# Reading an antibody interface on a bacterial Hpt domain

The target is a bacterial protein containing an Hpt (histidine phosphotransfer) domain. The site is mostly helical, with a short loop, and mixes hydrophobic and charged side chains. The binder is an antibody Fv.

Target sequence: MENPIASSIQHVNRARLDEIGMGDPAFTAEIIEIMLEDGATRVKNIRAACNSGFFEEAGKLAHSLKGAALNVGASELANLCAVIDETVRKRGLPCPDELVGSIEKEFTIVADELNKIKCELSA

Starting antibody: VH: EVQLVESGGGVVQPGGSLRLSCAASGFTFSESIMHWVRQAPGKGLEWVSVINSGGDIKYYADSVKGRFSISRDDSKNSLYLQMNSLRTEDTALYYCAKLQLRAERDTFTIIRNLDVWGQGTTVTVSS VL: QSVLTQPPSASGTPGQRVTISCSGSSSNIRNYGINWYQQLPGTAPKLLIYSNNKRPSGVPDRFSGSKSGTSASLAISGLQSEDEADYYCAAFHVGIGLVFGGGTKLTVL

Here is the predicted structure of the unmutated complex.
Amino acid sequence: MENPIASSIQHVNRARLDEIGMGDPAFTAEIIEIMLEDGATRVKNIRAACNSGFFEEAGKLAHSLKGAALNVGASELANLCAVIDETVRKRGLPCPDELVGSIEKEFTIVADELNKIKCELSA
Amino acid sequence: EVQLVESGGGVVQPGGSLRLSCAASGFTFSESIMHWVRQAPGKGLEWVSVINSGGDIKYYADSVKGRFSISRDDSKNSLYLQMNSLRTEDTALYYCAKLQLRAERDTFTIIRNLDVWGQGTTVTVSS
Amino acid sequence: QSVLTQPPSASGTPGQRVTISCSGSSSNIRNYGINWYQQLPGTAPKLLIYSNNKRPSGVPDRFSGSKSGTSASLAISGLQSEDEADYYCAAFHVGIGLVFGGGTKLTVL
Repeated sequence: MENPIASSIQHVNRARLDEIGMGDPAFTAEIIEIMLEDGATRVKNIRAACNSGFFEEAGKLAHSLKGAALNVGASELANLCAVIDETVRKRGLPCPDELVGSIEKEFTIVADELNKIKCELSA
Repeated sequence: EVQLVESGGGVVQPGGSLRLSCAASGFTFSESIMHWVRQAPGKGLEWVSVINSGGDIKYYADSVKGRFSISRDDSKNSLYLQMNSLRTEDTALYYCAKLQLRAERDTFTIIRNLDVWGQGTTVTVSS
Repeated sequence: QSVLTQPPSASGTPGQRVTISCSGSSSNIRNYGINWYQQLPGTAPKLLIYSNNKRPSGVPDRFSGSKSGTSASLAISGLQSEDEADYYCAAFHVGIGLVFGGGTKLTVL
């Protein structure tokens, strides 16, 4: 039996997302759409940059994704992005493969939650 | 050209009522969040109220809560402020203002500001 | 409740650089940023700076904004007589409310 408490953890802070959306469902849905589309692209590009050894570029992409994550209330994703950016740009180290994998996994969870919220906003 | 024109101001006694109107043109009013802001003579700007695009979410400054009611009629491109139980401290020039609310894809920047203001309508509450 | 604190007045001579401060909190400036409005005598307010440091079209680049933590600043370089106005900082806060600073009257000497 799955642990019900673990399955109830929210990776998107709904109150923060609603605050950023100014209590406007149409604008909140617009923010979500941008994150789903452009965020996915940034996650893909972070992986590609890290695989190609372009660590400075990966750091810049992660910094951008951190901002997007905060705008949808996804603080865990934002924290992972901050760690990548600090690792590669501030400390001059390579991208850890496991950290990029954590970003990819966390984005999938966030995207799932955002899609559910978007459906609720259009109902 | 984006334009907001307030009307309905006047002179009333304390305890009276007024209804302000704001006529909008040059933008899609039904998609806009709208604000009322006032300015007492010789004083600064004071935010009064906001209404969302759907008309179902409304907030008020504490100083007017329970006495003022914001509303909109999207078919007439009009914003309203019903002011009841007026007090002398409600004497002010009343502006309507449009919120610019936009998400930029390139930077993920949320832009929010009052980008268009009317010229205001004067409310005077005196004995 | 959010409060934004501005000096009540500022002054300078033509050509000088003047700064106007705005002090707030995490519930407004830090988390939501700041806008600046210019109000020339007898006119409606006009958006001068948005998103801390961005200028709308038509605002000269001698107007600039900055933010550090819970404080913000409007700078006017190359001060001109037509810059004589009231200047308001404004911020959004928790619950989508809006708050204005008390305003700063800028006098050009």

Numbering runs sequentially along each chain. All structures and binding outcomes here come from computed models of the complex, not from measurement. Each step mutates the reference, meaning the best design so far, and is compared with it.

## Step 1: heavy-chain S53I and R105Q

What is the verdict on S53I with R105Q?

Result: Predicted to be strongly detrimental. The reference stays.

In the reference, heavy-chain Ser53 in CDR-H2 hydrogen-bonds to target Asp24. Heavy-chain Arg105 in CDR-H3 lies against target Ile34 and forms salt bridges with Glu37 and Asp38. Isoleucine lacks the hydroxyl and glutamine the charge, so either loss could matter. The variant cannot be placed reliably, leaving its contacts unknown.

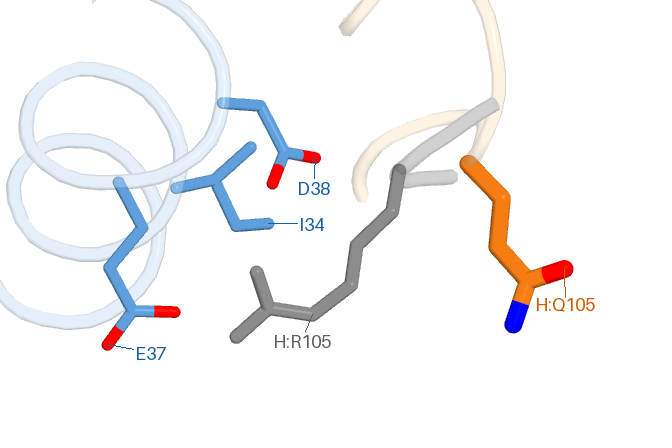
Heavy-chain R105Q is overlaid on the reference pose near target Ile34, Glu37 and Asp38, with the old side chain gray, the new one orange and target residues blue. The close-ups each come from a single predicted structure, whose polar contacts are dashed; only those that persist from model to model count as bonds in the text.

## Step 2: light-chain V94D and I96Y

What is the expected effect of V94D with I96Y on binding?

Result: They are expected to enhance it, and this variant becomes the reference.

Both positions lie in CDR-L3. Light-chain Val94 only grazes target Glu19, whereas aspartate forms a salt bridge with Arg16, despite sitting near Glu19's like charge. At light-chain 96, isoleucine rests on target Met22, while the larger tyrosine also covers Glu19 and Gly23. Charge pairing and broader packing may both help.

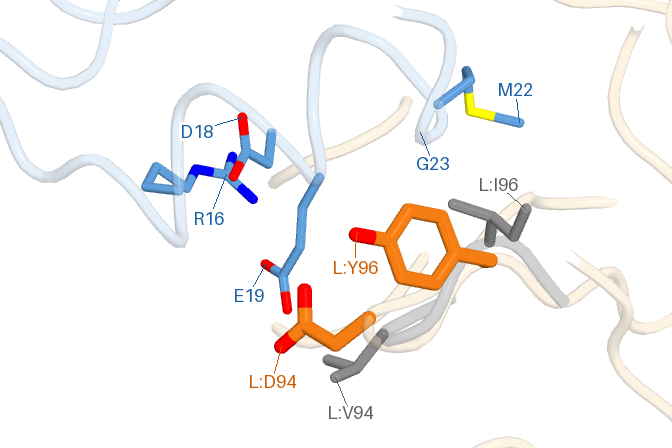
Light-chain V94D and I96Y appear with target Arg16, Glu19, Met22 and Gly23.

## Step 3: heavy-chain I33M and A103F

Which binds more tightly, the I33M/A103F variant or the reference?

Result: The reference is predicted to, so it stays.

In CDR-H1, heavy-chain Ile33 brushes target Met22 and Asp24; methionine makes no lasting contact. In CDR-H3, phenylalanine trades heavy-chain Ala103's packing on target Phe27 for Ile31 and Ile34. Elsewhere, hydrogen bonds from heavy-chain Asn52 to target Gly23 and heavy-chain Asp106 to target Arg42 disappear, as does heavy-chain Ile110's packing on target Asn71. The bulky ring may be displacing its neighbours.

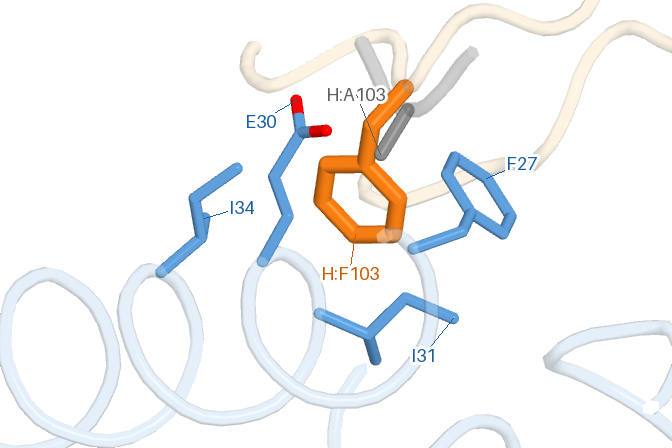
Heavy-chain A103F is shown beside target Phe27, Glu30, Ile31 and Ile34.

## Step 4: heavy-chain T109S

What does T109S do to affinity for the target?

Result: Nothing meaningful; predicted affinity holds steady, and the reference stays.

Threonine and serine both just skim target Asn71 from CDR-H3. The deleted methyl group apparently contributes little.

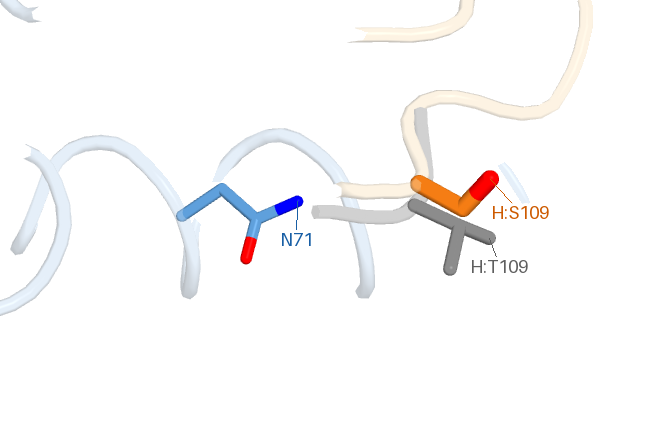
Heavy-chain T109S is shown beside target Asn71.

## Step 5: heavy-chain S53T, R102N and F108Y

In which direction does binding move with S53T, R102N and F108Y?

Result: Downward in the prediction. None is kept.

Heavy-chain 53 and 102 remain marginal contacts with target Asp24 and Phe27, respectively. In CDR-H3, heavy-chain Phe108 packs against target Ile31, Ile34, Ala68, Asn71 and Val72. Tyrosine leaves Ile31 and Val72 for Asp38, Arg42 and Ser64, adding hydrogen bonds to the Asp38 and Gly39 backbone. These may not repay the cost of burying a hydroxyl, though the other mutations could be responsible.

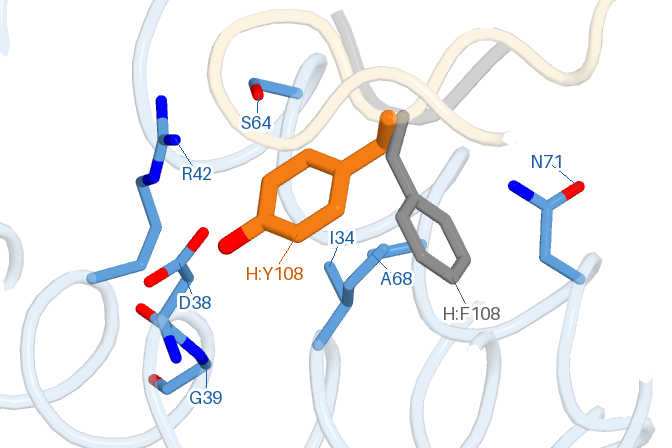
Heavy-chain F108Y appears among target Ile34, Asp38, Gly39, Arg42, Ser64, Ala68 and Asn71.

## Step 6: heavy-chain L101R and light-chain D94Y

Is binding worse or better with L101R and D94Y?

Result: Worse, as modelled. The reference stays.

Heavy-chain Leu101 in CDR-H3 packs against target Met22 and Phe27. Arginine keeps Phe27 and exchanges Met22 for a salt bridge with Asp24. Meanwhile, light-chain Tyr94 gives up the salt bridge to target Arg16 and only grazes Glu19. One charge pair replaces another, and this step cannot separate their effects.

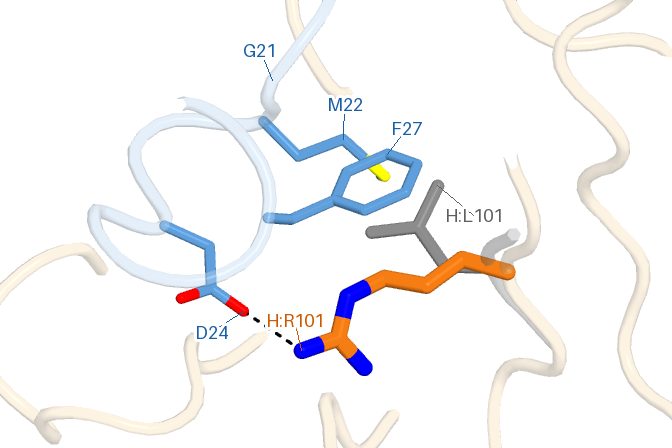
Heavy-chain L101R is shown with target Gly21, Met22, Asp24 and Phe27.

## Step 7: heavy-chain L101V and light-chain D94R

What is the verdict on L101V with D94R?

Result: Predicted to be highly detrimental. Neither is kept.

The shorter heavy-chain Val101 reaches target Phe27 but not Met22. Light-chain Arg94 pairs with target Glu19 instead of Arg16. Heavy-chain Ala103 also loses target Phe27, and light-chain Tyr32 loses its hydrogen bond to target Arg16. Thinner packing and a positive charge near Arg16 may both contribute.

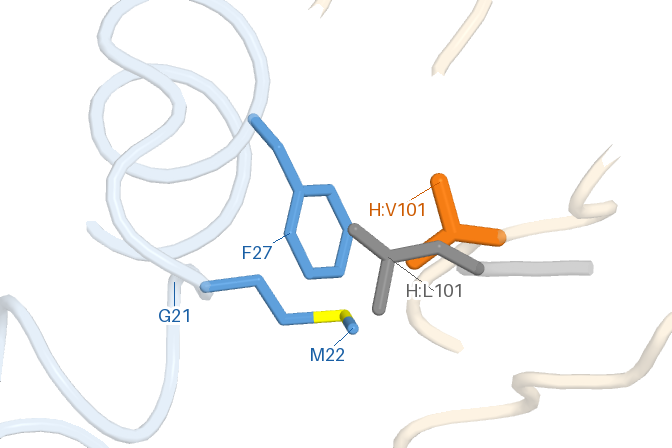
Heavy-chain L101V is shown with target Gly21, Met22 and Phe27.

## Step 8: heavy-chain R105L, D106W and R112N

What effect on binding is expected from R105L, D106W and R112N?

Result: They are expected to diminish it sharply. The reference stays.

All lie in CDR-H3. In the reference, heavy-chain Arg105 pairs with target Glu37 and Asp38, and the heavy-chain Asp106 backbone hydrogen-bonds to target Arg42. Heavy-chain Arg112 bonds to the target Ile20 backbone and rests on Met22. The variant has no trustworthy pose, but removing positive charge from a loop facing acidic residues is a plausible cause.

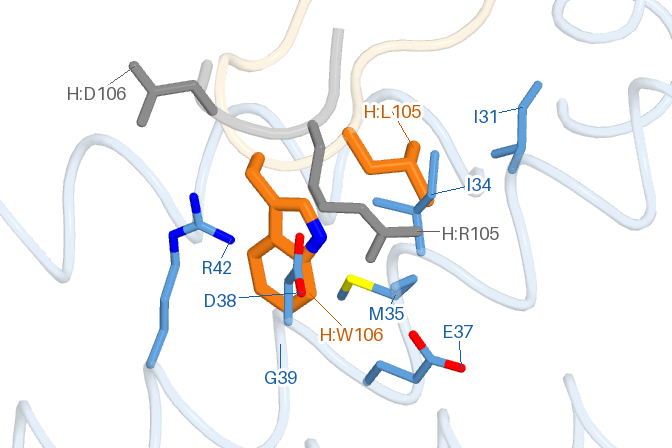
Heavy-chain R105L and D106W are overlaid on the reference pose near target Ile34, Glu37, Asp38 and Arg42.

## Step 9: heavy-chain L101R and I110V, light-chain Y32L

Which binds more tightly, the L101R/I110V/Y32L variant or the reference?

Result: The reference does, by prediction, and it stays.

Heavy-chain Arg101 again trades target Met22 for a salt bridge with Asp24. Heavy-chain Val110 retains isoleucine's contacts with target Phe27, Ile31 and Asn71, and adds Ile20. In CDR-L1, light-chain Leu32 cannot make tyrosine's hydrogen bond to target Arg16 and merely brushes Ile20. Heavy-chain Ala103 also leaves target Phe27. These contacts identify no single cause.

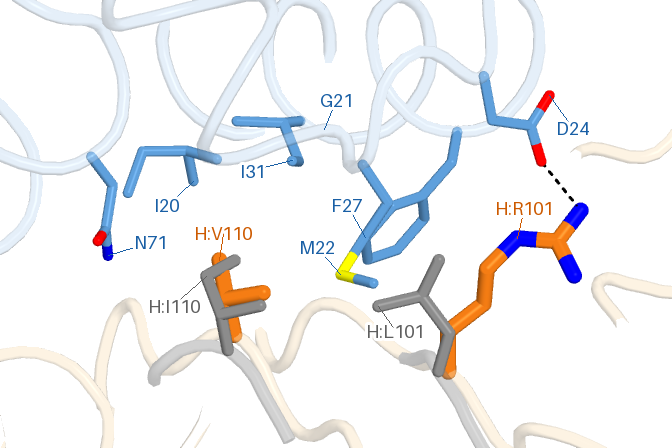
Heavy-chain I110V and L101R appear with target Ile20, Met22, Asp24, Phe27, Ile31 and Asn71.

## Step 10: heavy-chain R112K, light-chain Y32L and Y96T

What do R112K, Y32L and Y96T do to affinity?

Result: They lower predicted affinity, and none is kept.

Heavy-chain Lys112 stays on target Met22 but loses arginine's bond to the Ile20 backbone. Light-chain Leu32 loses the bond to target Arg16 and holds no stable contact. Light-chain Thr96 only grazes target Met22, where tyrosine spans Glu19, Met22 and Gly23. Every mutation removes something, and threonine is probably too small to cover this loop.

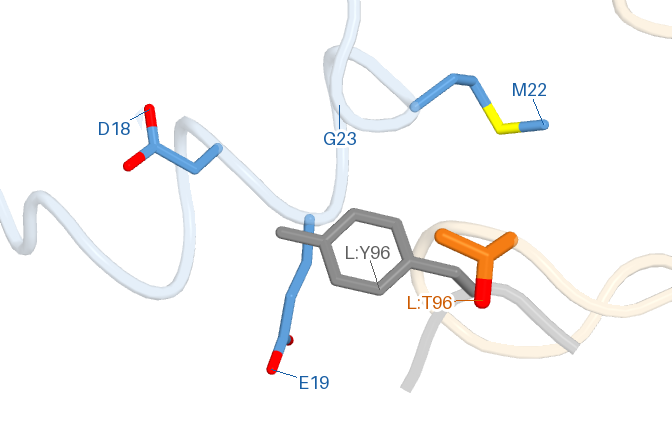
Light-chain Y96T is shown beside target Asp18, Glu19, Met22 and Gly23.

## Step 11: heavy-chain F108M, light-chain N31D and Y32L

Which way does binding move with F108M, N31D and Y32L?

Result: Upward; predicted binding improves, and this variant becomes the reference.

Heavy-chain Met108 keeps target Ile34 and Ala68, gives up Ile31, Asn71 and Val72, and reaches Asp38, Arg42 and Leu65. A flexible, nonpolar side chain may fit between these helices better than a ring, though the credit cannot be divided.

Light-chain Asn31 and Tyr32 both touch target Arg16, the former only lightly; neither replacement makes a persistent contact. Heavy-chain Arg112 leaves target Met22, and light-chain Asp94 no longer sits close to target Glu19, possibly easing repulsion.

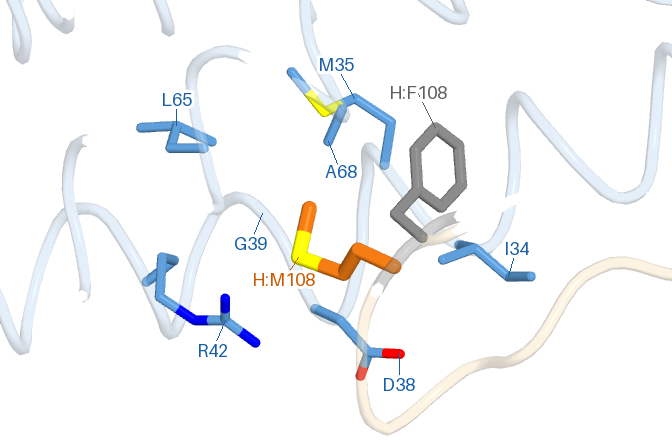
Heavy-chain F108M appears among target Ile34, Asp38, Arg42, Leu65 and Ala68.

## Step 12: heavy-chain R102F and T109V

Is binding worse or better with R102F and T109V?

Result: It is computed to be worse. The reference stays.

Before and after, heavy-chain 102 only skims target Phe27, and heavy-chain 109 only skims target Asn71. Both become hydrophobic without gaining packing, but the contacts do not explain the decline.

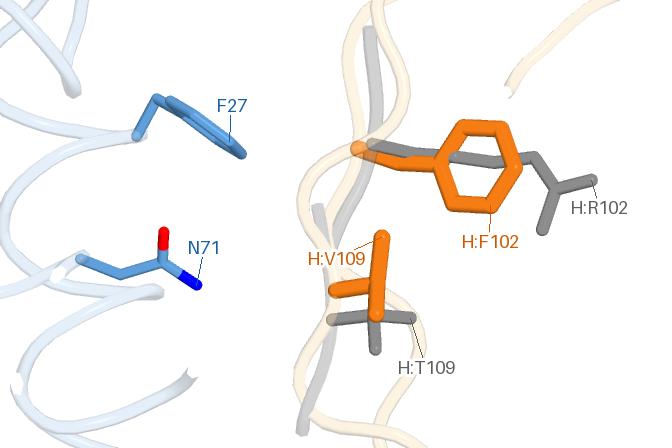
Heavy-chain R102F and T109V are shown with target Phe27 and Asn71.

## Step 13: heavy-chain R105Q and R112K, light-chain L32M

What is the verdict on R105Q, R112K and L32M?

Result: Detrimental in the model. None is kept.

Heavy-chain Gln105 still packs on target Ile34 and Asp38, but a hydrogen bond to Asp38 replaces the salt bridges to Glu37 and Asp38. Heavy-chain 112 goes from brushing target Ile20 to resting on Met22, and light-chain 32 remains disengaged. Light-chain Tyr96 gains a bond to the target Gly23 backbone. The lost charge pairing is the likeliest cost, consistent with steps 1 and 8.

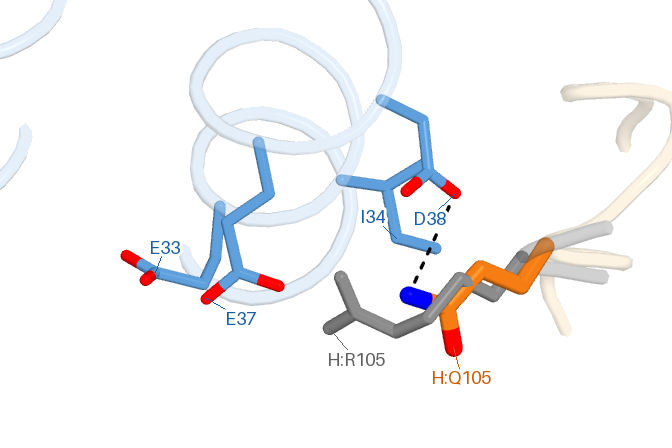
Heavy-chain R105Q is shown beside target Glu33, Ile34, Glu37 and Asp38.

## Step 14: heavy-chain L101R

What is the expected effect of L101R on binding?

Result: It is expected to enhance binding, and this variant becomes the reference.

Heavy-chain Arg101 releases target Met22, keeps Phe27, forms a salt bridge with Asp24 and hydrogen-bonds to the backbone of Ile20 and Gly21. Light-chain Arg30 also gains packing on target His63. Arginine offers a nonpolar stem for the ring and a charged tip for the loop. Steps 6 and 9 lack those backbone bonds, so their companion mutations or the earlier reference may have masked its benefit.

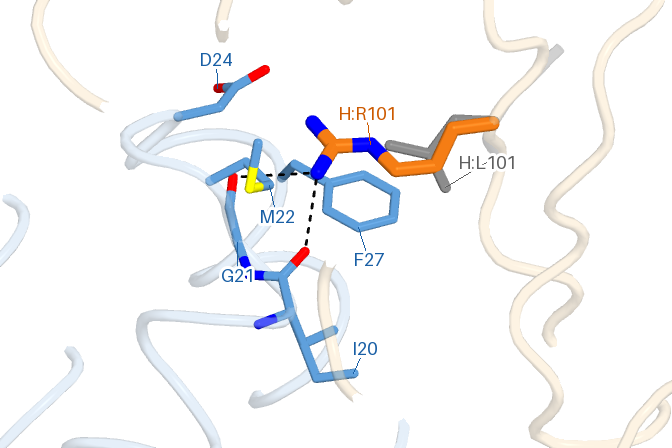
Heavy-chain L101R appears with target Ile20, Gly21, Met22, Asp24 and Phe27.

## The best design and what the target wants

The best design comes from step 14 and is predicted, with a confidently modelled interface, to bind far better than the start. It carries heavy-chain L101R and F108M, and light-chain N31D, Y32L, V94D and I96Y.

Final antibody: VH: EVQLVESGGGVVQPGGSLRLSCAASGFTFSESIMHWVRQAPGKGLEWVSVINSGGDIKYYADSVKGRFSISRDDSKNSLYLQMNSLRTEDTALYYCAKLQRRAERDTMTIIRNLDVWGQGTTVTVSS VL: QSVLTQPPSASGTPGQRVTISCSGSSSNIRDLGINWYQQLPGTAPKLLIYSNNKRPSGVPDRFSGSKSGTSASLAISGLQSEDEADYYCAAFHDGYGLVFGGGTKLTVL

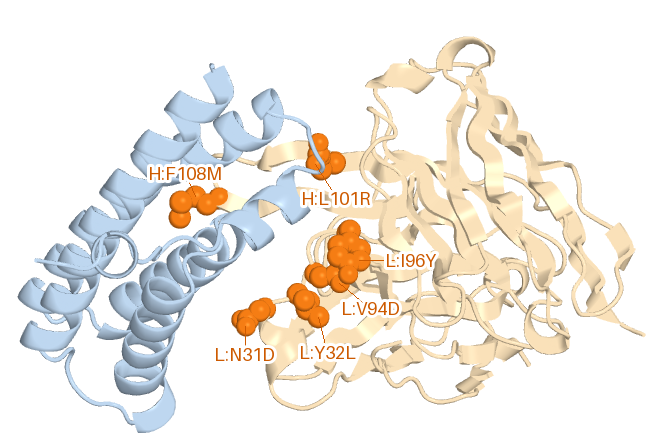
The whole final complex shows the target in pale blue, the binder in pale orange and side chains changed from the start as orange spheres.

The predictions favor a CDR-H3 that surrounds hydrophobic packing with positive charge. Heavy-chain Arg101 serves target Asp24 and the nearby backbone, while heavy-chain Arg105 meets target Glu37 and Asp38. Heavy-chain Ala103, Met108 and Ile110 supply small or flexible nonpolar side chains against target Phe27, Ile34 and Ile31, respectively. Heavy-chain Ile33, Val50, Asn52, Ile57 and Tyr59 pack around target Met22.

On the light chain, they favor a large aromatic residue at 96, against target Glu19, and aspartate at 94, although its salt bridge to target Arg16 is not evident in the final model. In that model, light-chain Asp31 pairs with target Lys66.

The predictions argue against neutralizing heavy-chain 105, enlarging heavy-chain 103, adding hydrophobic groups at heavy-chain 102 and 109, shrinking light-chain 96 or removing the acid at light-chain 94. Each warning rests on combined mutations, so none is established for that position alone.